Biochemist: The target is the self-protective colicin-like immunity protein from Actinomycetes: MTGPGLDEIEAWFDAVLSGRVTRDEADRWAMRWLRDDSAGLVELDAEQLWALDLLGGIDLPDGSGAGFLHSEEQVREWRDEVRVRRRQSA

The starting binder is a nanobody, numbered sequentially along its chain: EVQLVESGGGLVQPGGSLTLSCAASGFTSSDAKSAWYRQAPGKKRELVAAIISVSFKYYMDSVKGRFTISRDNAKNSVYLQMNSLRAEDTAVYYCARLDYDEGYYWSWGQGTLVTVSS

Backbone model:
């Protein structure tokens, strides 16, 4: 079984940035794939792992309150990086 | 209810080492994300290290190369190996863990004090 392509992962970043999904929802989606890979149920390649790991970190708390460690700007930079790699693979 | 208990803090000289432990009790996922935060007196709590997945660990810049986060799923425990300790590492260290199975929320321990002093 194969995991999500970079186009699907990029769409999840876009959804977070637009407010269509929460960071918790995006994290949950990404972590399901990462858990399946660890269990041997899915084989993820290096680019899939890299991109999913970024989403898996998106909900880390900042430790001071209800906020997140990674700013919206950081999330946008990650989305842009995924987009570049996706276009290079096309 | 998930409870996290940190241990291993104490007084250590500059250049020394400590291993912090975080034992979780209650139901938790074996793939739960885990992190160590710290808070020095008068400062904001800050992320020190996190385990996101099997392949992805995160460290703050000032601890890279000196601290190592690790996990033992059989013992439901997370560790922070701290080497080459400096006075600036003095803080209360908190364990944090995300529990997916119980409503998707971050749990925090009570903290363990690390003092680095001559």
């Amino acid at each position: 079984m194969t995991g999500p392509g970079l186009d699907e992962i990029e769409a999840w970043f876009d959804a977070v940035l637009s407010g269509r999904v929460t960071r918790d929802e995006a994290d949950r989606w990404a972590m399901r794939w990462l858990r399946d890979d660890s269990a041997g149920l899915v084989e993820l390649d290096a680019e899939q792992l890299w991109a999913l790991d970024l989403l898996g970190g998106i909900d880390l708390p900042d430790g001071s309150g209800a906020g997140f460690l990674h700013s919206e700007e950081q999330v946008r930079e990650w989305r842009d990086e995924v987009r570049v790699r996706r276009r290079q693979s096309a | 209810e998930v409870q996290l208990v940190e241990s291993g803090g104490g007084l250590v000289q500059p250049g020394g080492s400590l291993t912090l432990s975080c034992a979780a009790s209650g139901f938790t996922s074996s793939d739960a994300k885990s992190a160590w935060y710290r808070q020095a007196p008068g400062k904001k709590r800050e992320l020190v290290a996190a385990i996101i997945s099997v392949s992805f660990k995160y460290y703050m810049d000032s601890v890279k190369g000196r601290f190592t986060i690790s996990r033992d799923n059989a013992k439901n425990s997370v560790y922070l190996q701290m080497n080459s300790l400096r006075a600036e590492d003095t803080a209360v260290y908190y364990c944090a863990r995300l529990d997916y199975d119980e409503g998707y929320y971050w749990s925090w321990g009570q903290g363990t004090l690390v003092t680095v002093s001559s």

Structural biologist: Every structure and outcome here is a model's prediction, not an experimental measurement.

Biochemist: The first trial is Y100L, in the binder's CDR3, where tyrosine hydrogen-bonds to target D27 and rests against M31. Does it hurt binding?

Structural biologist: No, it is predicted to help, and this design becomes the incumbent, our best so far. Leucine lies against target M31 and R35. Binder D31 gains a salt bridge to that arginine, while binder Y104 loses its hydrogen bonds. A smaller nonpolar side chain may fit better beside the methionine.

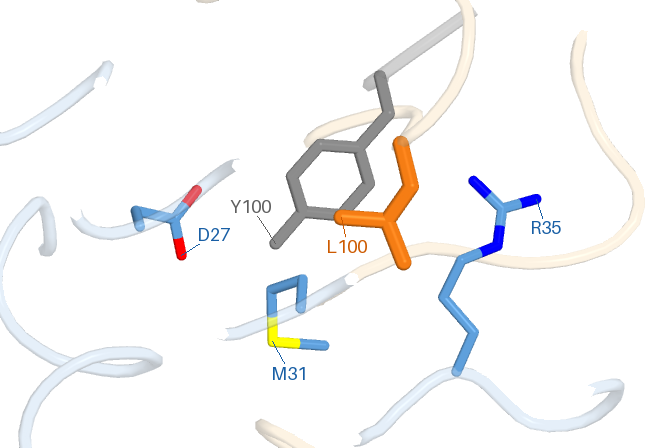
Y100L with target D27, M31 and R35, showing the old side chain in gray, the new in orange and target residues in blue. The close-ups each come from a single predicted structure, whose polar contacts are dashed; the text follows the consensus of the predictions, so the two can differ.

Biochemist: Rate D31N, F56Y and L98K together: helps, hurts, or neutral? In CDR1, D31 pairs with target R35 but sits near the like-charged D36 and D37. In CDR2, F56 touches target D53; in CDR3, L98 grazes target D27 and D59.

Structural biologist: Helps, by prediction, so all three join Y100L in the incumbent. K98 forms salt bridges with target D24, D27 and D59. N31 trades its salt bridge for added hydrogen bonding to target D37, and Y56 still touches target D53. Better charge matching on this acidic surface is the likely reason, though this trial cannot apportion credit.

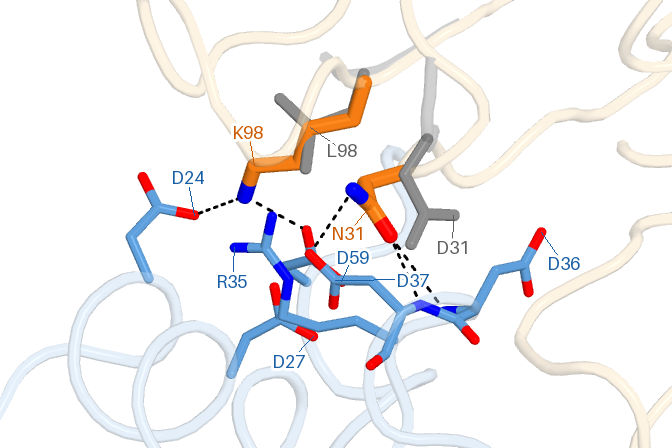
D31N and L98K with target D24, D27, R35, D36, D37 and D59.

Biochemist: Tell me whether S30G improves affinity. This CDR1 serine only brushes target D36.

Structural biologist: No, predicted affinity is steady, and the incumbent stays. Glycine makes the same marginal contact, so the hydroxyl probably contributes little.

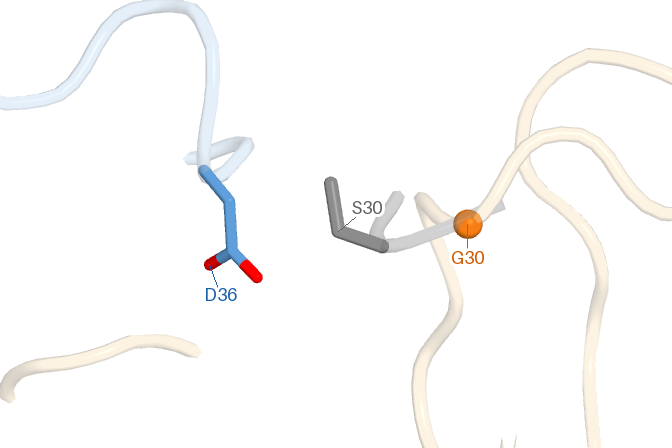
S30G beside target D36.

Biochemist: Were the binder to carry Y56F, reverting the ring that leans on target D53, how would it fare?

Structural biologist: Likely on par with the incumbent, which keeps its tyrosine. Phenylalanine meets target D53 too. The hydroxyl seems dispensable, which suggests that the second trial's gain comes from D31N, L98K or both.

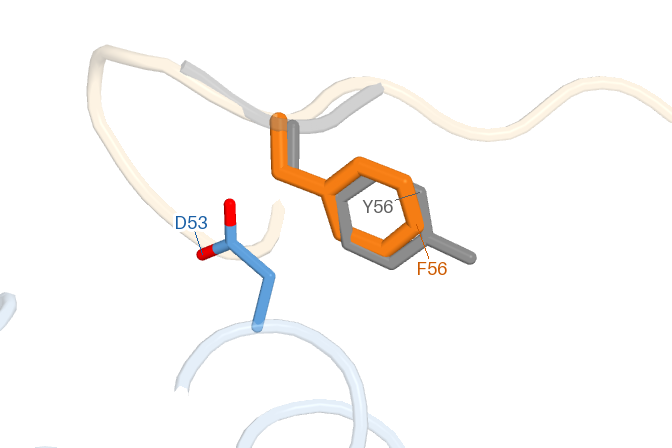
Y56F beside target D53.

Biochemist: What would you expect S34N to do to binding strength? This CDR1 serine has no consistent contact with the target.

Structural biologist: Probably nothing, and the mutation is not kept. Asparagine finds no lasting partner on the target either.

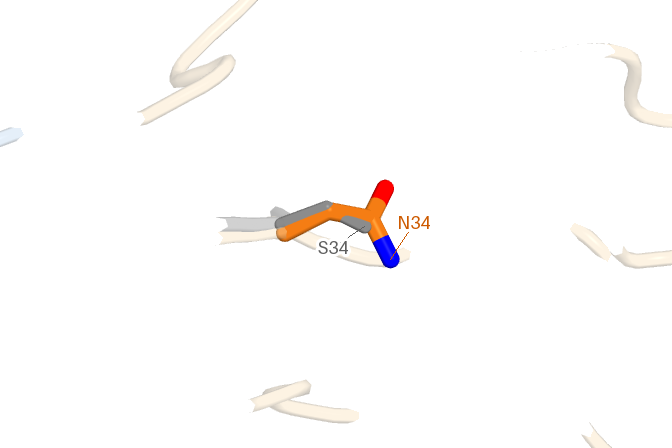
S34N, with no target residue near enough to draw.

Biochemist: Does combining S30Y, N31R and K33S in CDR1 hurt binding? S30 skims target D36, and N31 touches target R35 and hydrogen-bonds to D36 and D37. K33 forms salt bridges with target D27 and D59, lies along M31 and bonds to the G56 backbone.

Structural biologist: Yes, predicted binding suffers badly. Y30 only grazes target R35, and R31 contacts target R35 and S38. S33 hardly reaches the lysine's former partners, and binder R71 loses its salt bridge to target D36. Removing the positive charge at position 33 is a plausible cause, but the three mutations are confounded.

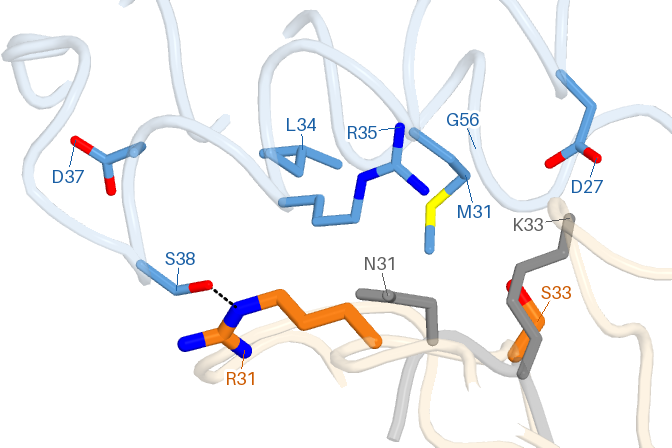
N31R and K33S with target D27, M31, R35, D37, S38 and G56.

Biochemist: How do you rate Y105E: helpful, harmful or neutral? This CDR3 tyrosine makes no stable target contact.

Structural biologist: Neutral in the prediction, so the incumbent stands. Glutamate also stays clear of the target, which probably explains why a negative charge is tolerated despite the acidic binding site.

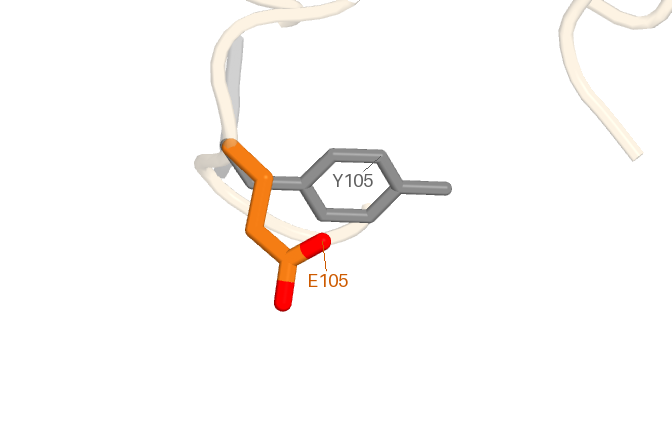
Y105E, with no target residue close enough to show.

Biochemist: Does N31S improve affinity? The asparagine touches target R35 and hydrogen-bonds to the D36 and D37 backbone and the D37 side chain.

Structural biologist: No, computed affinity holds level, and N31 stays. Serine retains the contact with target R35 and the D36 backbone bond. The bonds to target D37 disappear, apparently at little cost.

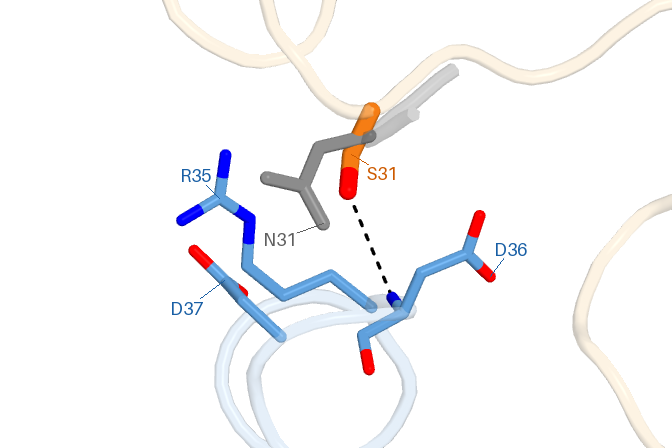
N31S with target R35, D36 and D37.

Biochemist: If that same asparagine, beside target R35, D36 and D37, were lengthened by N31Q, how would the binder fare?

Structural biologist: Likely level with the incumbent, which remains. Glutamine lies against those residues and preserves the backbone hydrogen bonds. The position seems to accept polar side chains of different lengths.

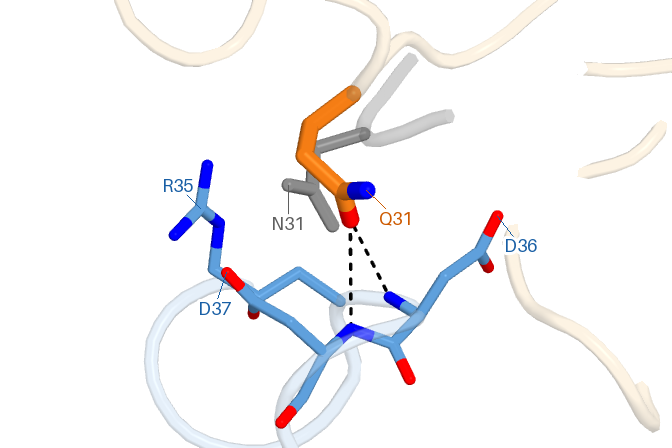
N31Q with target R35, D36 and D37.

Biochemist: What should K33R, K98H and Y104Q together do to binding? Both lysines pair with target D27 and D59, and K98 also with target D24. Y104, in CDR3, rests on target R28 and hydrogen-bonds to its backbone and to D27.

Structural biologist: They are expected to weaken it greatly. R33 preserves that position's salt bridges, but H98 and Q104 keep only glancing contacts. Histidine is shorter than lysine and mostly uncharged, so it probably serves the acidic cluster poorly. Losing the tyrosine ring or accommodating arginine may also cost something.

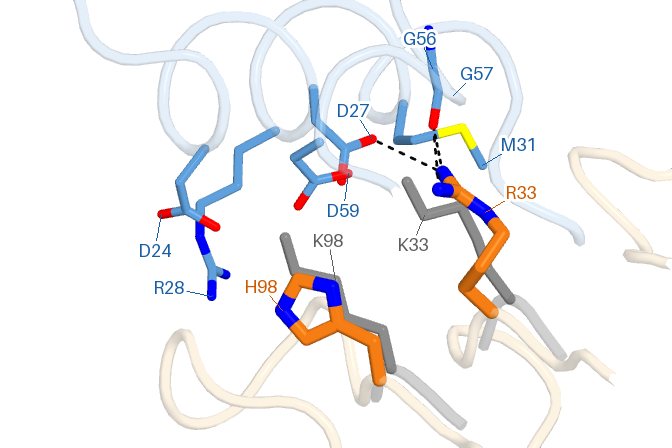
K33R and K98H with target D24, D27, R28, M31, G56 and D59.

Biochemist: Does W106I hurt binding? This CDR3 tryptophan covers target D59, L60 and P61, and hydrogen-bonds to the backbone and side chain of D59.

Structural biologist: Yes, the predicted loss is large. Isoleucine reaches only target P61, which binder W108 no longer contacts. A short branched side chain presumably cannot replace the indole's broad face or its hydrogen-bond donor.

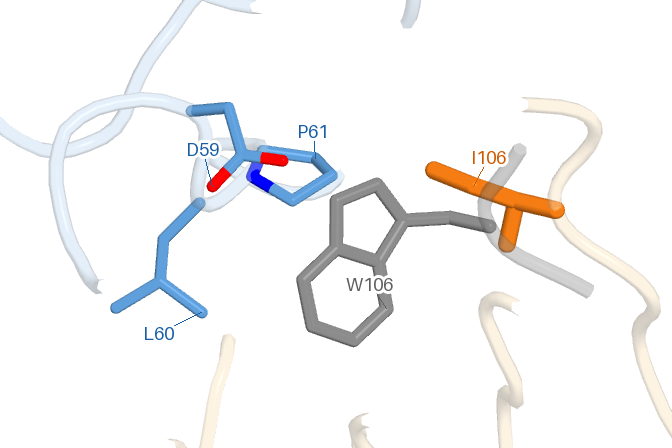
W106I with target D59, L60 and P61.

Biochemist: Rate I52S: helps, hurts, or neutral? This CDR2 isoleucine sits against target G56, G57 and L60.

Structural biologist: Hurts, and severely, in the prediction. Serine leaves that patch and touches target M31, while binder N31 loses its hydrogen bonds. Glycines leave the helix backbone open to close approach, and a bulky nonpolar side chain probably fills that space much better than a small polar one.

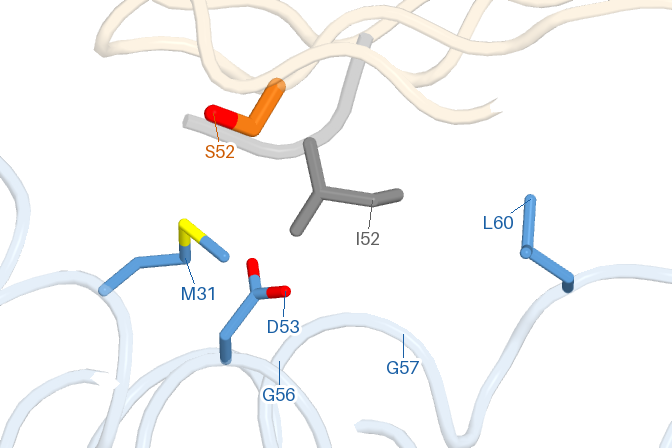
I52S with target M31, D53, G56, G57 and L60.

Biochemist: Tell me whether N31Q, K33H and W106N together improve affinity. N31 bonds to target D36 and D37, K33 pairs with target D27 and D59, and W106 covers target D59 through P61.

Structural biologist: No, predicted affinity drops. Q31 keeps only target R35. H33 hydrogen-bonds to target D27 but forms no salt bridge, and N106 has no persistent contact. Since N31Q alone is neutral, the other two mutations are the likelier causes.

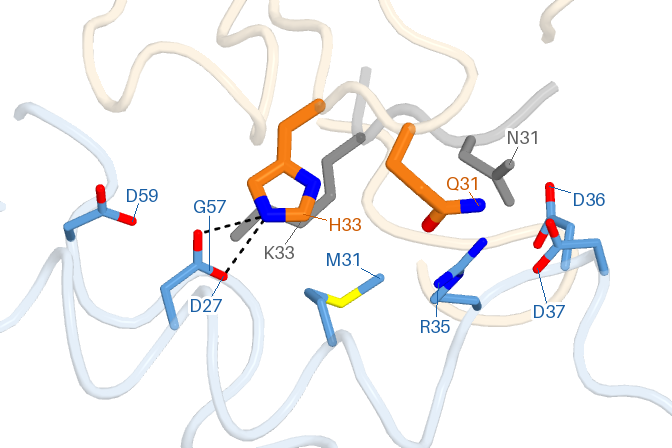
K33H and N31Q with target D27, M31, R35, D36, D37 and D59.

Biochemist: How would the binder fare with K33N alone, replacing the lysine that bridges target D27 and D59?

Structural biologist: Likely far worse than the incumbent. Asparagine still touches target M31 and hydrogen-bonds to D27 and the G56 backbone, but the salt bridges vanish, as does the one from binder R71 to target D36. This isolates position 33 and suggests that neutral hydrogen bonds cannot replace lysine's charge and reach.

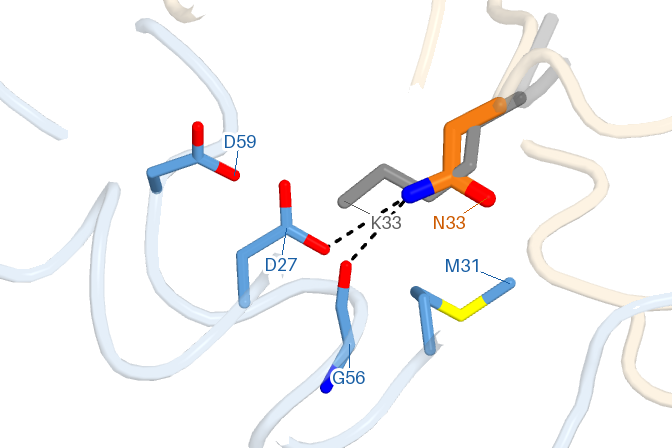
K33N with target D27, M31, G56 and D59.

Biochemist: What do you expect N31L, S53N and S55P to do to binding? N31 bonds to target D36 and D37. Both CDR2 serines hydrogen-bond to target D53, and S55 also touches target L49.

Structural biologist: Probably weaken it, the prediction says. L31 lies against target M31, L34 and R35 without hydrogen bonds, while N53 and P55 scarcely reach target D53. Small hydroxyls may suit that carboxylate best, and proline may strain the loop, but no mutation is isolated here.

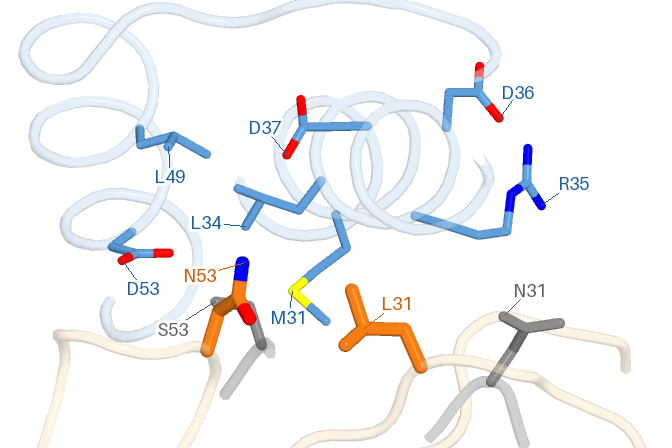
N31L and S53N with target M31, L34, R35, D36, D37, L49 and D53.

Biochemist: Do I52T, Y56H and W106K together hurt binding? I52 sits on target G56, G57 and L60, Y56 on target D53, and W106 on target D59 through P61.

Structural biologist: Yes, predicted binding is far poorer. The binder cannot be placed reliably, so there are no trustworthy new contacts to interpret. The result is consistent with the earlier single mutations at binder positions 52 and 106.

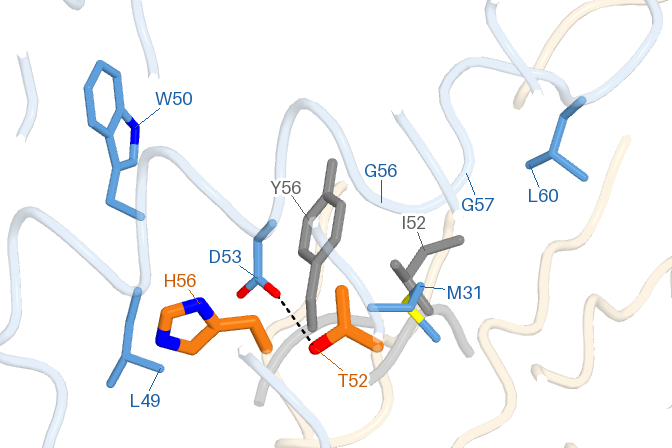
I52T and Y56H with target M31, L49, W50, D53, G56, G57 and L60.

Biochemist: How do you rate S30G, N31D and K57R? S30 grazes target D36, N31 bonds to target D36 and D37, and K57, in CDR2, has no regular partner on the target.

Structural biologist: Neutral, as modelled, so none is adopted. G30 and R57 make no lasting contact. D31 touches target R35 and bonds to the D36 backbone despite the like charge. Restoring aspartate seems to cost little, which points indirectly to L98K as the main gain in the second trial.

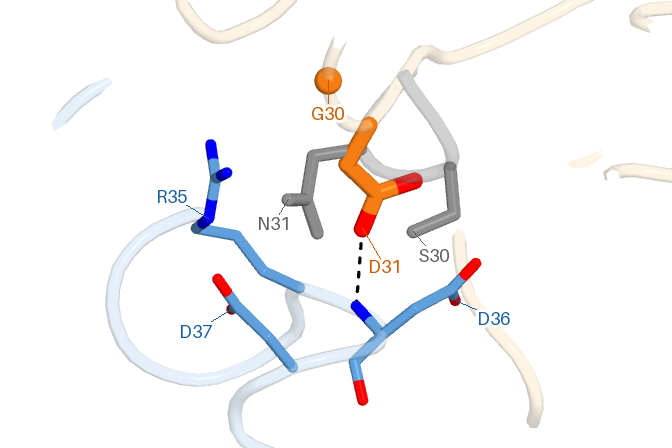
N31D and S30G with target R35, D36 and D37.

Biochemist: Does affinity improve with V54A, Y56L and L100S? V54, in CDR2, brushes target D36, Y56 leans on target D53, and L100 on target M31.

Structural biologist: No, computed affinity falls. The A54 backbone bonds to target D36, and L56 still meets target D53. S100 touches target M31 and adds hydrogen bonds to D27 and R28, while binder Y104 loses its own. New polar contacts may not repay the lost nonpolar bulk, though any of the three mutations could be responsible.

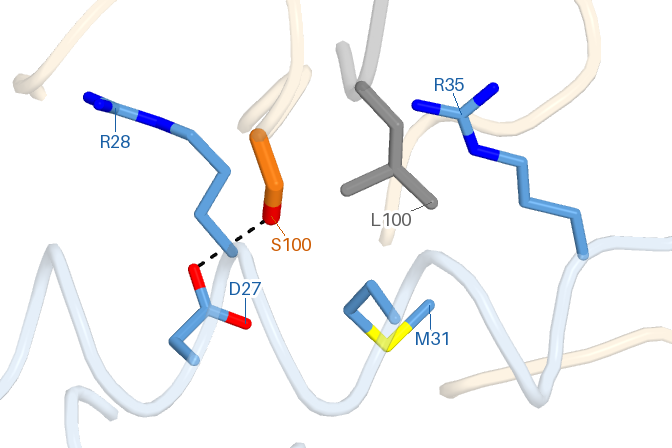
L100S with target D27, R28, M31 and R35.

Biochemist: Were the binder to carry W106F, changing the ring that covers target D59 through P61 and bonds to D59, how would it fare?

Structural biologist: Likely worse than the incumbent. Phenylalanine covers the same stretch but cannot make those hydrogen bonds, and binder Y104 loses its bonds too. The predicted loss is milder than with isoleucine, suggesting that both the aromatic face and the indole NH matter.

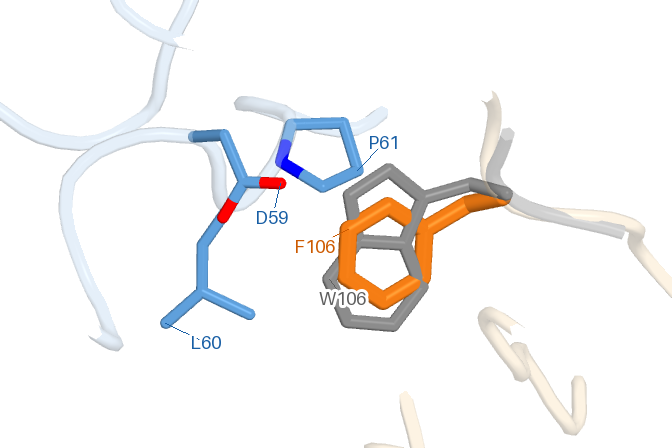
W106F with target D59, L60 and P61.

Biochemist: Which design is best overall?

Structural biologist: The one from the second trial, carrying D31N, F56Y, L98K and Y100L. It is predicted to bind far better than the start, with a confidently modelled interface: EVQLVESGGGLVQPGGSLTLSCAASGFTSSNAKSAWYRQAPGKKRELVAAIISVSYKYYMDSVKGRFTISRDNAKNSVYLQMNSLRAEDTAVYYCARKDLDEGYYWSWGQGTLVTVSS

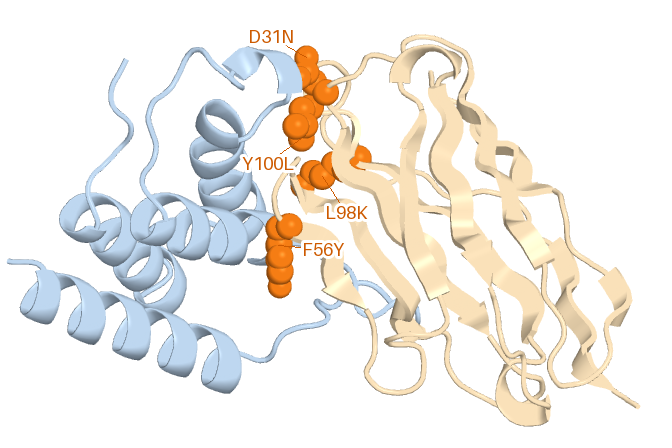
The whole final complex, with the target pale blue, the binder pale orange and side chains that differ from the start as orange spheres.

Biochemist: What does this target want from a binder?

Structural biologist: The predictions favor positive charge facing target D24, D27 and D59, supplied by binder K33 and K98. Beside that cluster, they favor a bulky nonpolar I52 against the target's glycine patch and L60, and W106 as an aromatic hydrogen-bond donor over target D59 through P61. Leucine is preferred to tyrosine at binder position 100, next to target M31. Keeping binder Y104, and the serines S53 and S55 that face target D53, also looks favorable, though that evidence comes only from combined mutations.

Binder position 31 accepts several polar residues, 56 takes phenylalanine or tyrosine, and 30, 34, 57 and 105 appear to offer latitude. The predictions disfavor removing either key lysine's charge, putting a small polar residue at 52, or replacing the tryptophan at 106, even with phenylalanine.